The target was an SH3b domain-containing protein from Alphaproteobacteria. Its site combined hydrophobic and aromatic side chains on strands and loops with a neighbouring helical stretch, and the binder was a 92-residue minibinder. All structures described here, and every gain, loss or lack of change in binding, were computational estimates rather than measurements.

Target sequence: MRRLFATLLAVITLAPQTGHATADGPDAWRVTGVASDDVLNVRVGPGTAYFVIDALPHDARGVQMDICVPTVTRDQYFALGPADQAALNAYTPWCLVEWQGVQRGWVNRRFLTEDMD

Starting binder sequence: NLEELFKLAQEIARELQEEMKLEIVNAGFKKIGEGKYEIDIFYRKSPNTVVAVALRFDEKDEKESILEKLKEKIKKVEESSDFPESFFEFFQ

A model of the two together, with the target as the first chain:
């Protein structure tokens, strides 16, 4: 069923992001899970197959998250079959981020955590 | 050359935005084989909705050819009213 890959037109409908910390406060996200002698790679697209184009420090703060893919609305989720629901639930999204007022690119959501201050 | 691909993607994104009145969020690209690439256009339809359209091309393909094919694909996507057939293929 999902064997077509290279030429199929892909449309991704995204669920609303509920990150309310970004509206009025200081920067909402920070880098986590990266060793102090390493950096968080930033990519030109949402996946490890995309080229690295920038890097964030391992302890970067003030990261603003625009949107993460894939996510779906509640209605879209319940329209999926069980196999597709399980696949979506197991997938860790990639997020388009800004840092220091500049769009940097995509990072895996696992390396972002709320900046509680 | 990575620098040339990045420049190409930015030019295509700008022209798509102007010609089709799209809010381009990002134009990504990846290598899929020897001299073969994929450009991925992400454009915003609402604060919480982004559409992704992908096109595979050879490094020798001209920008105008790539742009025309992308316009055709985007037009087909915009004519569709339904949830994507194979929503997860993009993330493989």
């Amino acid at each position: 069923m999902r064997r077509l890959f290279a030429t199929l037109l892909a449309v991704i409908t995204l669920a609303p992001q509920t990150g309310h910390a970004t509206a009025d406060g200081p920067d909402a996200w920070r880098v986590t899970g990266v060793a102090s002698d390493d950096v968080l790679n930033v990519r030109v697209g949402p996946g490890t197959a995309y080229f690295v184009i920038d890097a964030l420090p391992h302890d970067a703060r003030g990261v603003q998250m625009d949107i993460c893919v894939p996510t779906v609305t509640r209605d879209q989720y319940f329209a999926l079959g069980p196999a597709d629901q399980a696949a979506l639930n197991a997938y860790t999204p990639w997020c388009l981020v800004e840092w220091q007022g500049v769009q940097r690119g995509w990072v895996n959501r696992r390396f972002l955590t709320e900046d509680m201050d | 050359n990575l620098e040339e691909l990045f420049k190409l993607a930015q030019e295509i994104a700008r022209e798509l935005q102007e010609e089709m009145k799209l809010e381009i969020v990002n134009a990504g690209f990846k290598k899929i084989g020897e001299g073969k690439y994929e450009i991925d256009i992400f454009y915003r339809k609402s604060p919480n909705t982004v559409v992704a359209v992908a096109l595979r091309f050879d490094e020798k393909d001209e920008k105008e050819s790539i742009l025309e094919k992308l316009k055709e694909k985007i037009k087909k996507v915009e004519e569709s009213s339904d949830f994507p057939e194979s929503f997860f293929e993009f993330f493989q």

In the starting model, the binder's three strands lay against target Val44, Pro46, Tyr50, Phe51, Ile67 and Trp106, and binder Arg44 formed a salt bridge with target Asp66. The binder's third helix presented phenylalanines to a surface that included target Pro70, Val72, Leu80, Leu88 and Tyr91. This sequence was the first working design, and each step was built on and compared with the working design of the time.

In our computational screen, the first step, F90H, was predicted to weaken binding. Binder Phe90, in the third helix, had grazed target Ala10, Pro46 and Tyr50. The smaller, more polar histidine kept only a faint contact with Tyr50, and the pose shifted. Even a marginal hydrophobic contact may have been useful here, and the mutation was dropped.

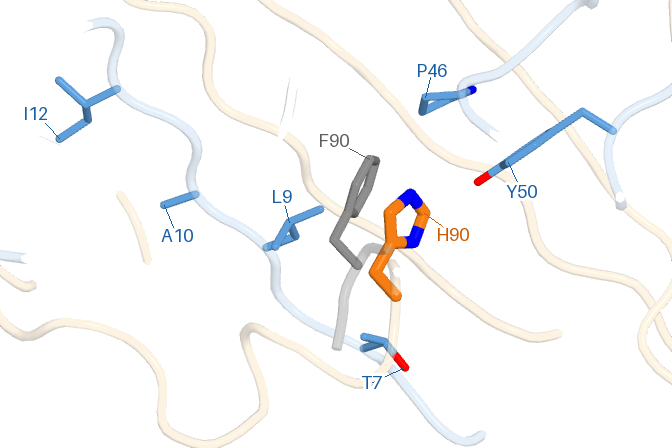
F90H near target Ala10, Pro46 and Tyr50, with the old side chain in gray, the new one in orange and target residues in blue. Throughout, dashed lines are the polar contacts of just the one model drawn; a bond that most other predictions lack is treated as absent in the text.

The predicted affinity of the N48E/P84I/F88V variant came out about even with the working design. In the third helix, Ile84 reached target Gln76 and Leu80, which proline had not. Val88 kept the phenylalanine's contact with target Asp84 but lost target Leu80 and Leu88, while binder Glu48, in a loop, only brushed target Ile67. Gains and losses may have cancelled in the shifted pose, and the variant was not kept.

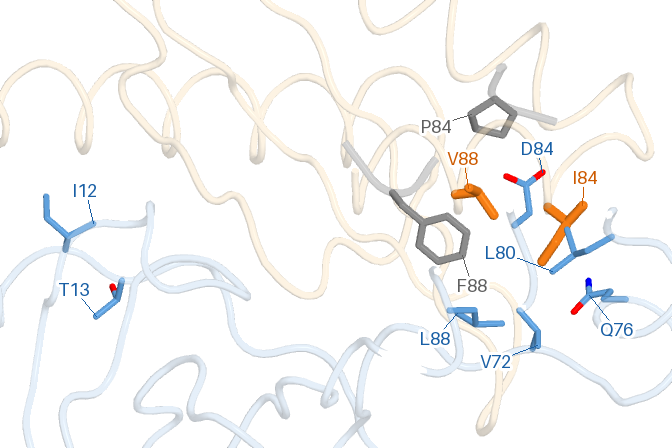
F88V and P84I, with target Val72, Gln76, Leu80, Asp84 and Leu88.

Following N26P/A52E/E89R, the complex showed impaired binding in the prediction, and the binder could not be placed reliably. Binder Asn26, in the first strand, had lain against target Trp106 and hydrogen-bonded to it, whereas binder Ala52 and Glu89 had made little or no contact. Proline lacks asparagine's polar side chain and fits poorly in strands, making it a plausible but unproven cause. The set was discarded.

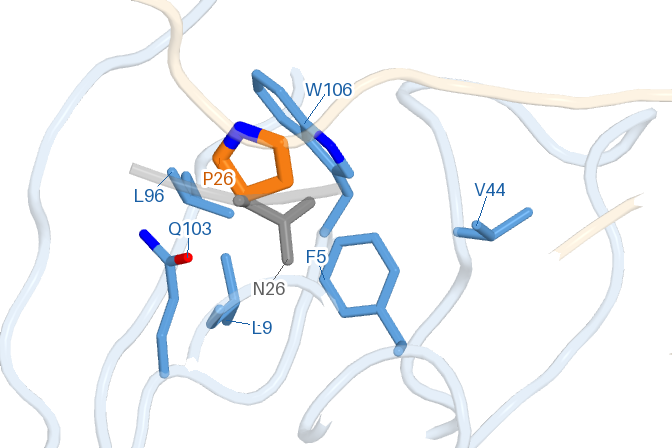
N26P, with target Leu96, Gln103 and Trp106.

When N48E/R56E/F88V was introduced, the modelled complex was tighter. Binder Glu48 rested against target Ile12 and made a backbone-to-backbone hydrogen bond with it, and the shifted pose brought binder Asn26 onto target Leu96. Glu56, in the third strand, gave up arginine's faint contacts with target Phe5 and Ala6, and Val88 again retained only target Asp84. Two of these mutations had already appeared in a neutral variant, so the gain could not be assigned to any one. This became the working design.

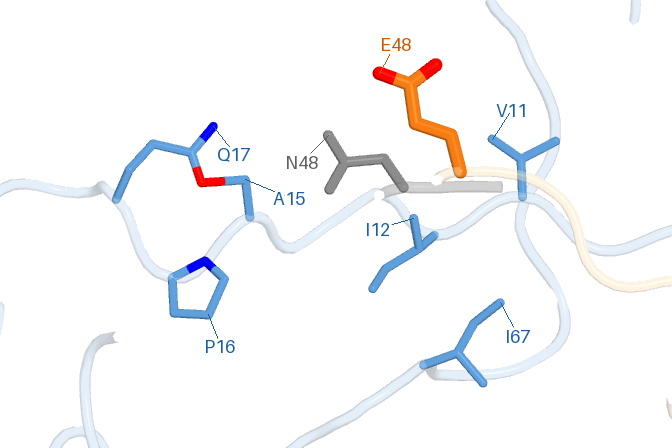
N48E, with target Val11, Ile12, Gln17 and Ile67.

The next step, I24V/P84L/F87I, was predicted to strengthen binding. Binder Leu84 settled against target Val72, Gln76 and Leu80, where a leucine could plausibly bury more surface than proline. Ile87 only skimmed target Pro70 and Thr71, whereas phenylalanine had sat firmly on target Pro70 and Leu88. Loop position 24 made no lasting contact with either side chain.

As the pose moved, binder Val88 gained target Leu80 and Leu88, binder Gln92 hydrogen-bonded to target Asp84, and binder Phe83 left target Gln76. The third helix appeared to have found a better seat as a whole, and all three mutations were carried forward.

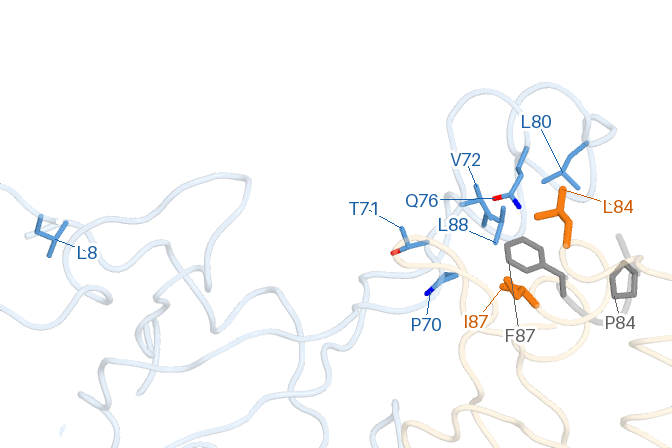
F87I and P84L, with target Pro70, Val72, Gln76, Leu80 and Leu88.

Set against the working design, F29R/F42Y/V50K came out far behind in predicted affinity, with no dependable bound arrangement. All three positions lay in the binder's strands: Phe29 had covered target Val44 and Phe51, Phe42 had met target Pro46 and Trp106, and Val50 had touched target Ile67. Bringing two charges and a hydroxyl to these nonpolar contacts probably made them costly to bury. None was retained.

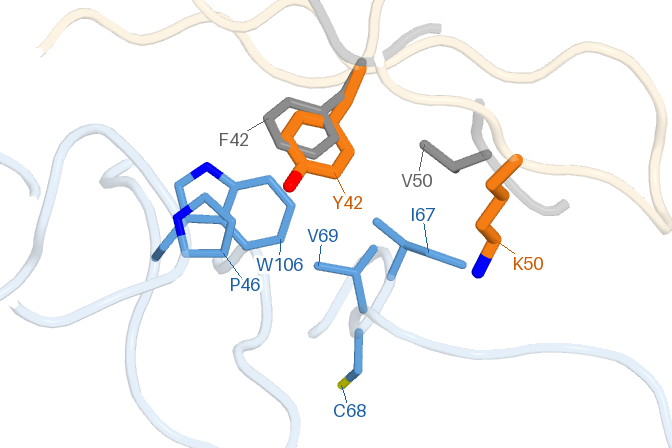
F42Y and V50K laid onto the earlier design's pose, with target Pro46, Ile67, Val69 and Trp106.

Following the reversion V88F, computed binding was essentially unchanged. Phenylalanine contacted the same target residues as valine, namely Leu80, Asp84 and Leu88. The pose shifted, parting binder Leu84 from target Val72 and breaking the hydrogen bond from binder Gln92 to target Asp84. The position seemed to accept either size of hydrophobic side chain, and valine stayed.

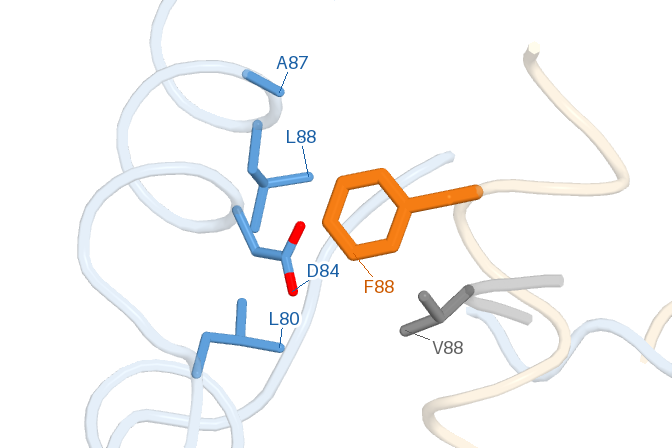
V88F, with the old binder laid onto the new pose beside target Leu80, Asp84, Ala87 and Leu88.

With F91G, the predicted complex was weaker. Binder Phe91, at the end of the third helix, had nestled among target Pro46, Val69, Pro70 and Tyr91, and glycine kept none of these contacts. Binder Phe90 moved onto target Pro46 and Val69, but binder Leu84 and Val88 lost part of their packing. The neighbouring ring evidently did not make up for the missing one, and the mutation was dropped.

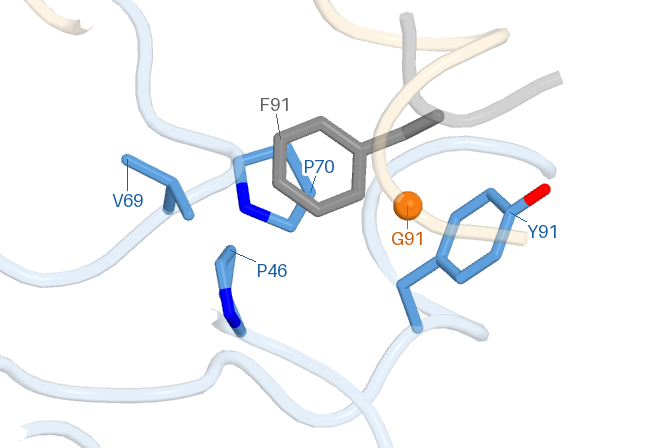
F91G, with target Pro46, Val69, Pro70 and Tyr91.

In the screen, F91Y was predicted to strengthen binding by a large margin. The tyrosine kept target Val69, Pro70 and Tyr91 and exchanged target Pro46 for Leu88. In the adjusted pose, binder Thr49 hydrogen-bonded to target Gln76, and binder Ile87 took over target Val72 from binder Leu84. No hydrogen bond was seen for the new hydroxyl, so the benefit may have come from reseating the ring, though the contacts did not fully explain its size. F91Y joined the working design.

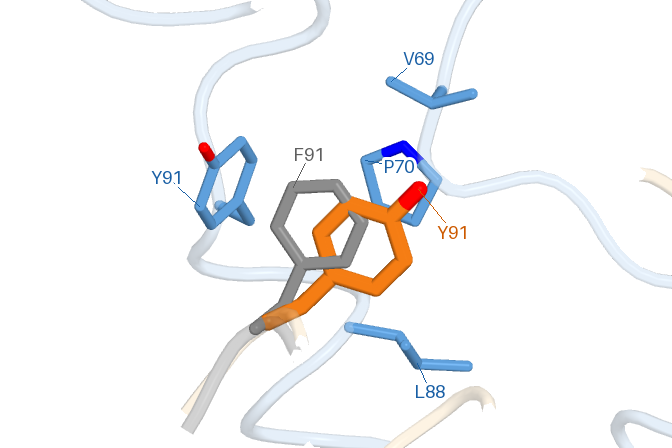
F91Y, with the old binder laid onto the new pose beside target Val69, Pro70, Leu88 and Tyr91.

The computed affinity of L2I/E23L/L84D fell far behind that of the working design, and no trustworthy complex emerged. Binder Leu2, in the first helix, had touched target Phe51, while binder Glu23, in a loop, had no regular partner. Aspartate at binder position 84 put a charge where leucine had met target Gln76 and Leu80. That was the likeliest problem, although it was not tested alone, and the variant was set aside.

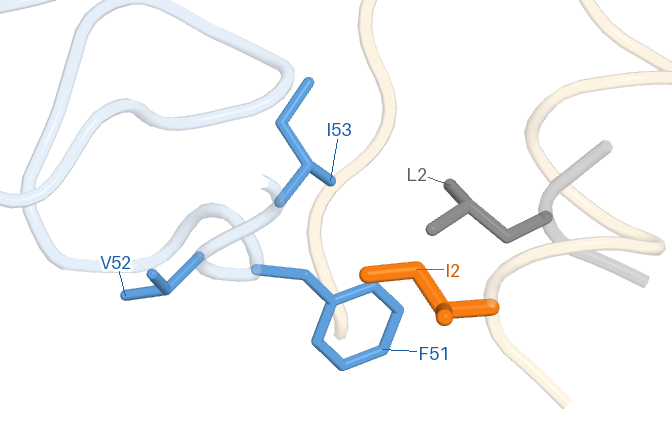
L2I, with target Phe51, Val52 and Ile53.

Following L2R/V25I/L84F, the modelled complex showed greatly impaired binding. Binder Arg2 still lay against target Phe51 and added a hydrogen bond to the backbone of target Val52. Binder Ile25 preserved valine's contact with target Leu96 and its backbone hydrogen bond to target Gln103. Binder Phe84 held target Leu80 but not Gln76, and the shifted binder lost its contacts from Glu48, Thr49 and Ile87 to target Thr73, Gln76 and Val72, respectively. The bulkier ring may have displaced this region, and the mutations were not kept.

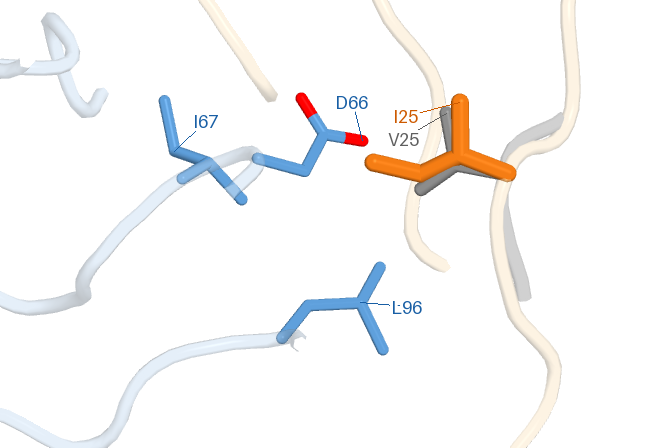
V25I, with the old binder laid onto the new pose beside target Asp66, Ile67 and Leu96.

When V25K/N26E/F42M was introduced, the complex was predicted to be far weaker, and its geometry was uncertain. Two long, charged side chains replaced binder Val25 and Asn26, which had fitted against target Leu96, Gln103 and Trp106. Methionine also replaced the ring of binder Phe42 beside target Pro46 and Trp106. Together they probably disrupted the packing around the tryptophan, and the working design stood.

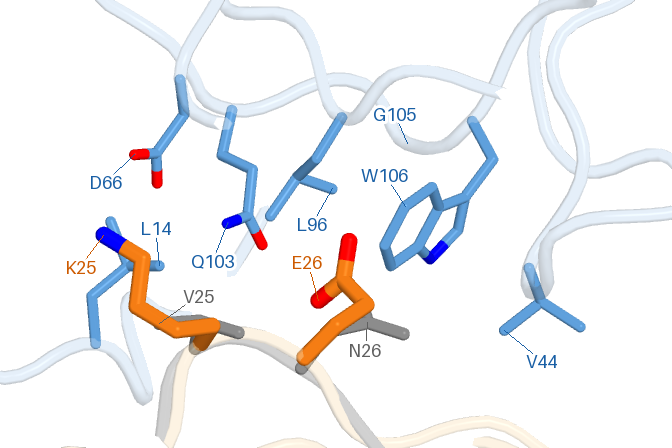
N26E and V25K laid onto the earlier design's pose, with target Leu96, Gln103 and Trp106.

Q10I/F29Y/T49S was predicted to weaken binding. In the first helix, Ile10 lost glutamine's contact with target Thr13. In the third strand, Ser49 lacked threonine's hydrogen bond to target Gln76 and only brushed target Ile67. Binder Tyr29 still covered target Val44 and Phe51, although binder Phe6 came away from that valine. Several small losses may have added up, and the set was dropped.

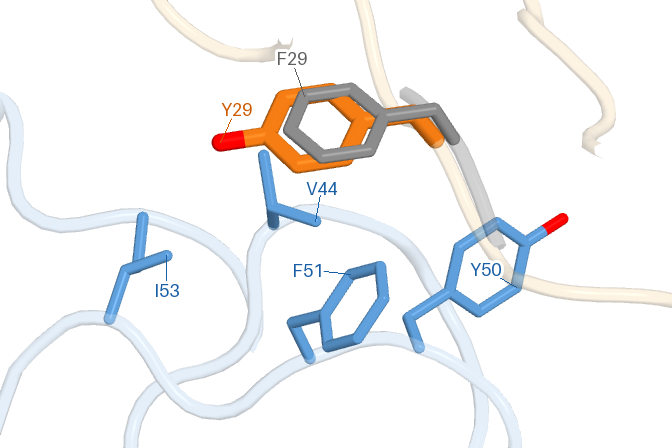
F29Y, with target Val44, Tyr50, Phe51 and Ile53.

The N26D/V88R/Y91V variant came out far behind the working design in predicted affinity, despite new polar contacts. Binder Asp26 hydrogen-bonded to target Gln103 and Trp106, but packed against target Leu96 instead of the tryptophan. Binder Arg88 formed a salt bridge with target Asp84 while giving up target Leu80 and Leu88, and binder Val91 no longer reached target Val69 or Pro70. The pose shifted, and the added bonds apparently could not repay the lost hydrophobic packing. The variant was discarded.

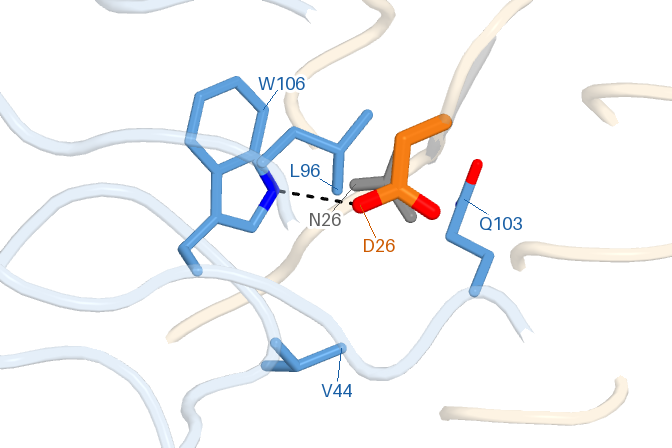
N26D, with the old binder laid onto the new pose beside target Leu96, Gln103 and Trp106.

Following Y37H, the complex showed about the same predicted binding. Binder Tyr37, in the second strand, had touched target Phe51, and histidine did not. Binder Val25 also lost target Leu96 and Gln103, while binder Val50 gained target Val69 and Thr71. The tyrosine may have been dispensable because other binder residues also met that phenylalanine, but it stayed in the working design.

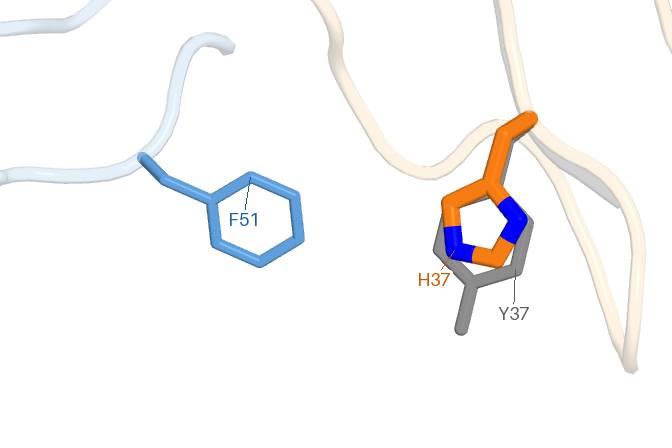
Y37H, with target Phe51.

When L84I was introduced, the modelled complex was about as tight as before. Isoleucine kept target Gln76 and Leu80 and added Val72, while the hydrogen bond from binder Thr49 to target Gln76 disappeared. Either branched aliphatic side chain seemed to suit the position, and that bond did not look essential. Leucine was retained.

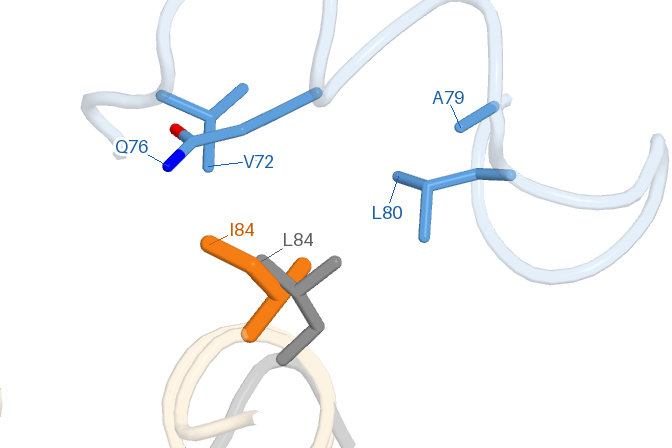
L84I, with target Val72, Gln76, Ala79 and Leu80.

In the screen, F6K was predicted to leave binding roughly unchanged. Binder Phe6, in the first helix, had rested on target Val44 and Ile53, whereas lysine only grazed Ile53. Binder Val25 also slipped off target Leu96. The contacts did not explain why these losses cost so little, and the mutation was not adopted.

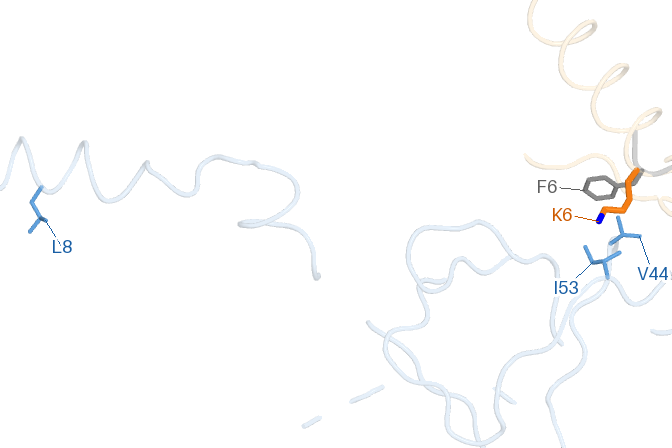
F6K, with target Leu8, Val44 and Ile53.

The computed affinity of L5E/F29D/V50F came out far behind, and the binder found no convincing position on the target. Binder Leu5 and Phe29 had both contacted target Phe51, so the mutations brought two carboxylates to a nonpolar ring. Phenylalanine at binder position 50 may also have been too large for valine's place against target Ile67. These effects could not be separated, and the set was dropped.

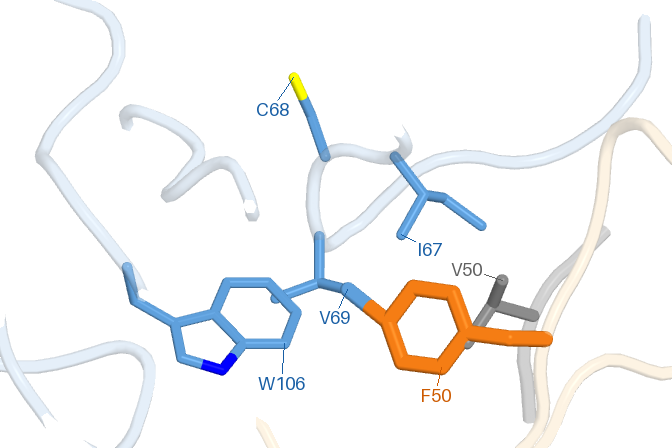
V50F, with target Ile67, Cys68, Val69 and Trp106.

Following E48D, predicted binding was about the same. Binder Glu48 had lain against target Thr73, and the shorter aspartate instead made a hydrogen bond involving the backbone with target Thr71. The loop seemed to accommodate either acidic residue, and glutamate stayed.

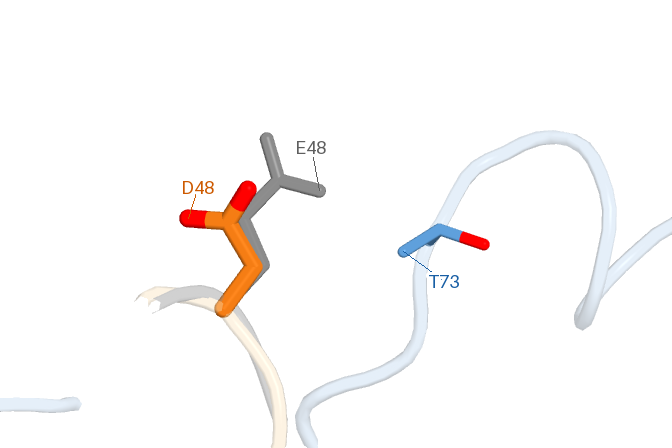
E48D, with target Thr73.

The best design overall was the one reached with F91Y, carrying I24V/N48E/R56E/P84L/F87I/F88V/F91Y relative to the start. It was predicted to bind far better than the starting design, and its interface was modelled with confidence.

Final binder sequence: NLEELFKLAQEIARELQEEMKLEVVNAGFKKIGEGKYEIDIFYRKSPETVVAVALEFDEKDEKESILEKLKEKIKKVEESSDFLESIVEFYQ

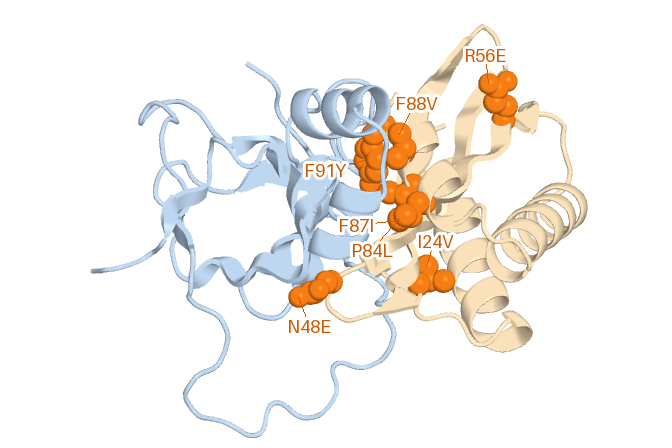
The whole final complex, with the target in pale blue, the binder in pale orange and side chains that differ from the start as orange spheres.

The predictions favored a binder that covered two largely hydrophobic regions. On the third helix, the clearest preference was an aromatic ring at binder position 91, ideally tyrosine, against target Val69, Pro70, Leu88 and Tyr91. Leucine or isoleucine suited binder position 84 beside target Gln76 and Leu80, valine or phenylalanine suited position 88, and phenylalanine was preferred to histidine at position 90.

On the strands, the predictions favored keeping binder Phe29 against target Val44 and Phe51, binder Phe42 and Asn26 around target Trp106, binder Val25 by target Leu96, and binder Val50 against target Ile67. That evidence came only from combined mutations. Binder Asp40 and Arg44 kept their polar bonds to target Tyr50 and Asp66 but were never varied, while binder positions 6, 37 and 48 tolerated the single substitutions tried.

The models argued against removing the ring at binder position 91, and variants with proline in the first strand or phenylalanine at position 84 also fared poorly. So did those placing charges at binder positions 25, 26, 29, 50, 84 or 88, even where a new salt bridge or hydrogen bond formed at the expense of hydrophobic packing.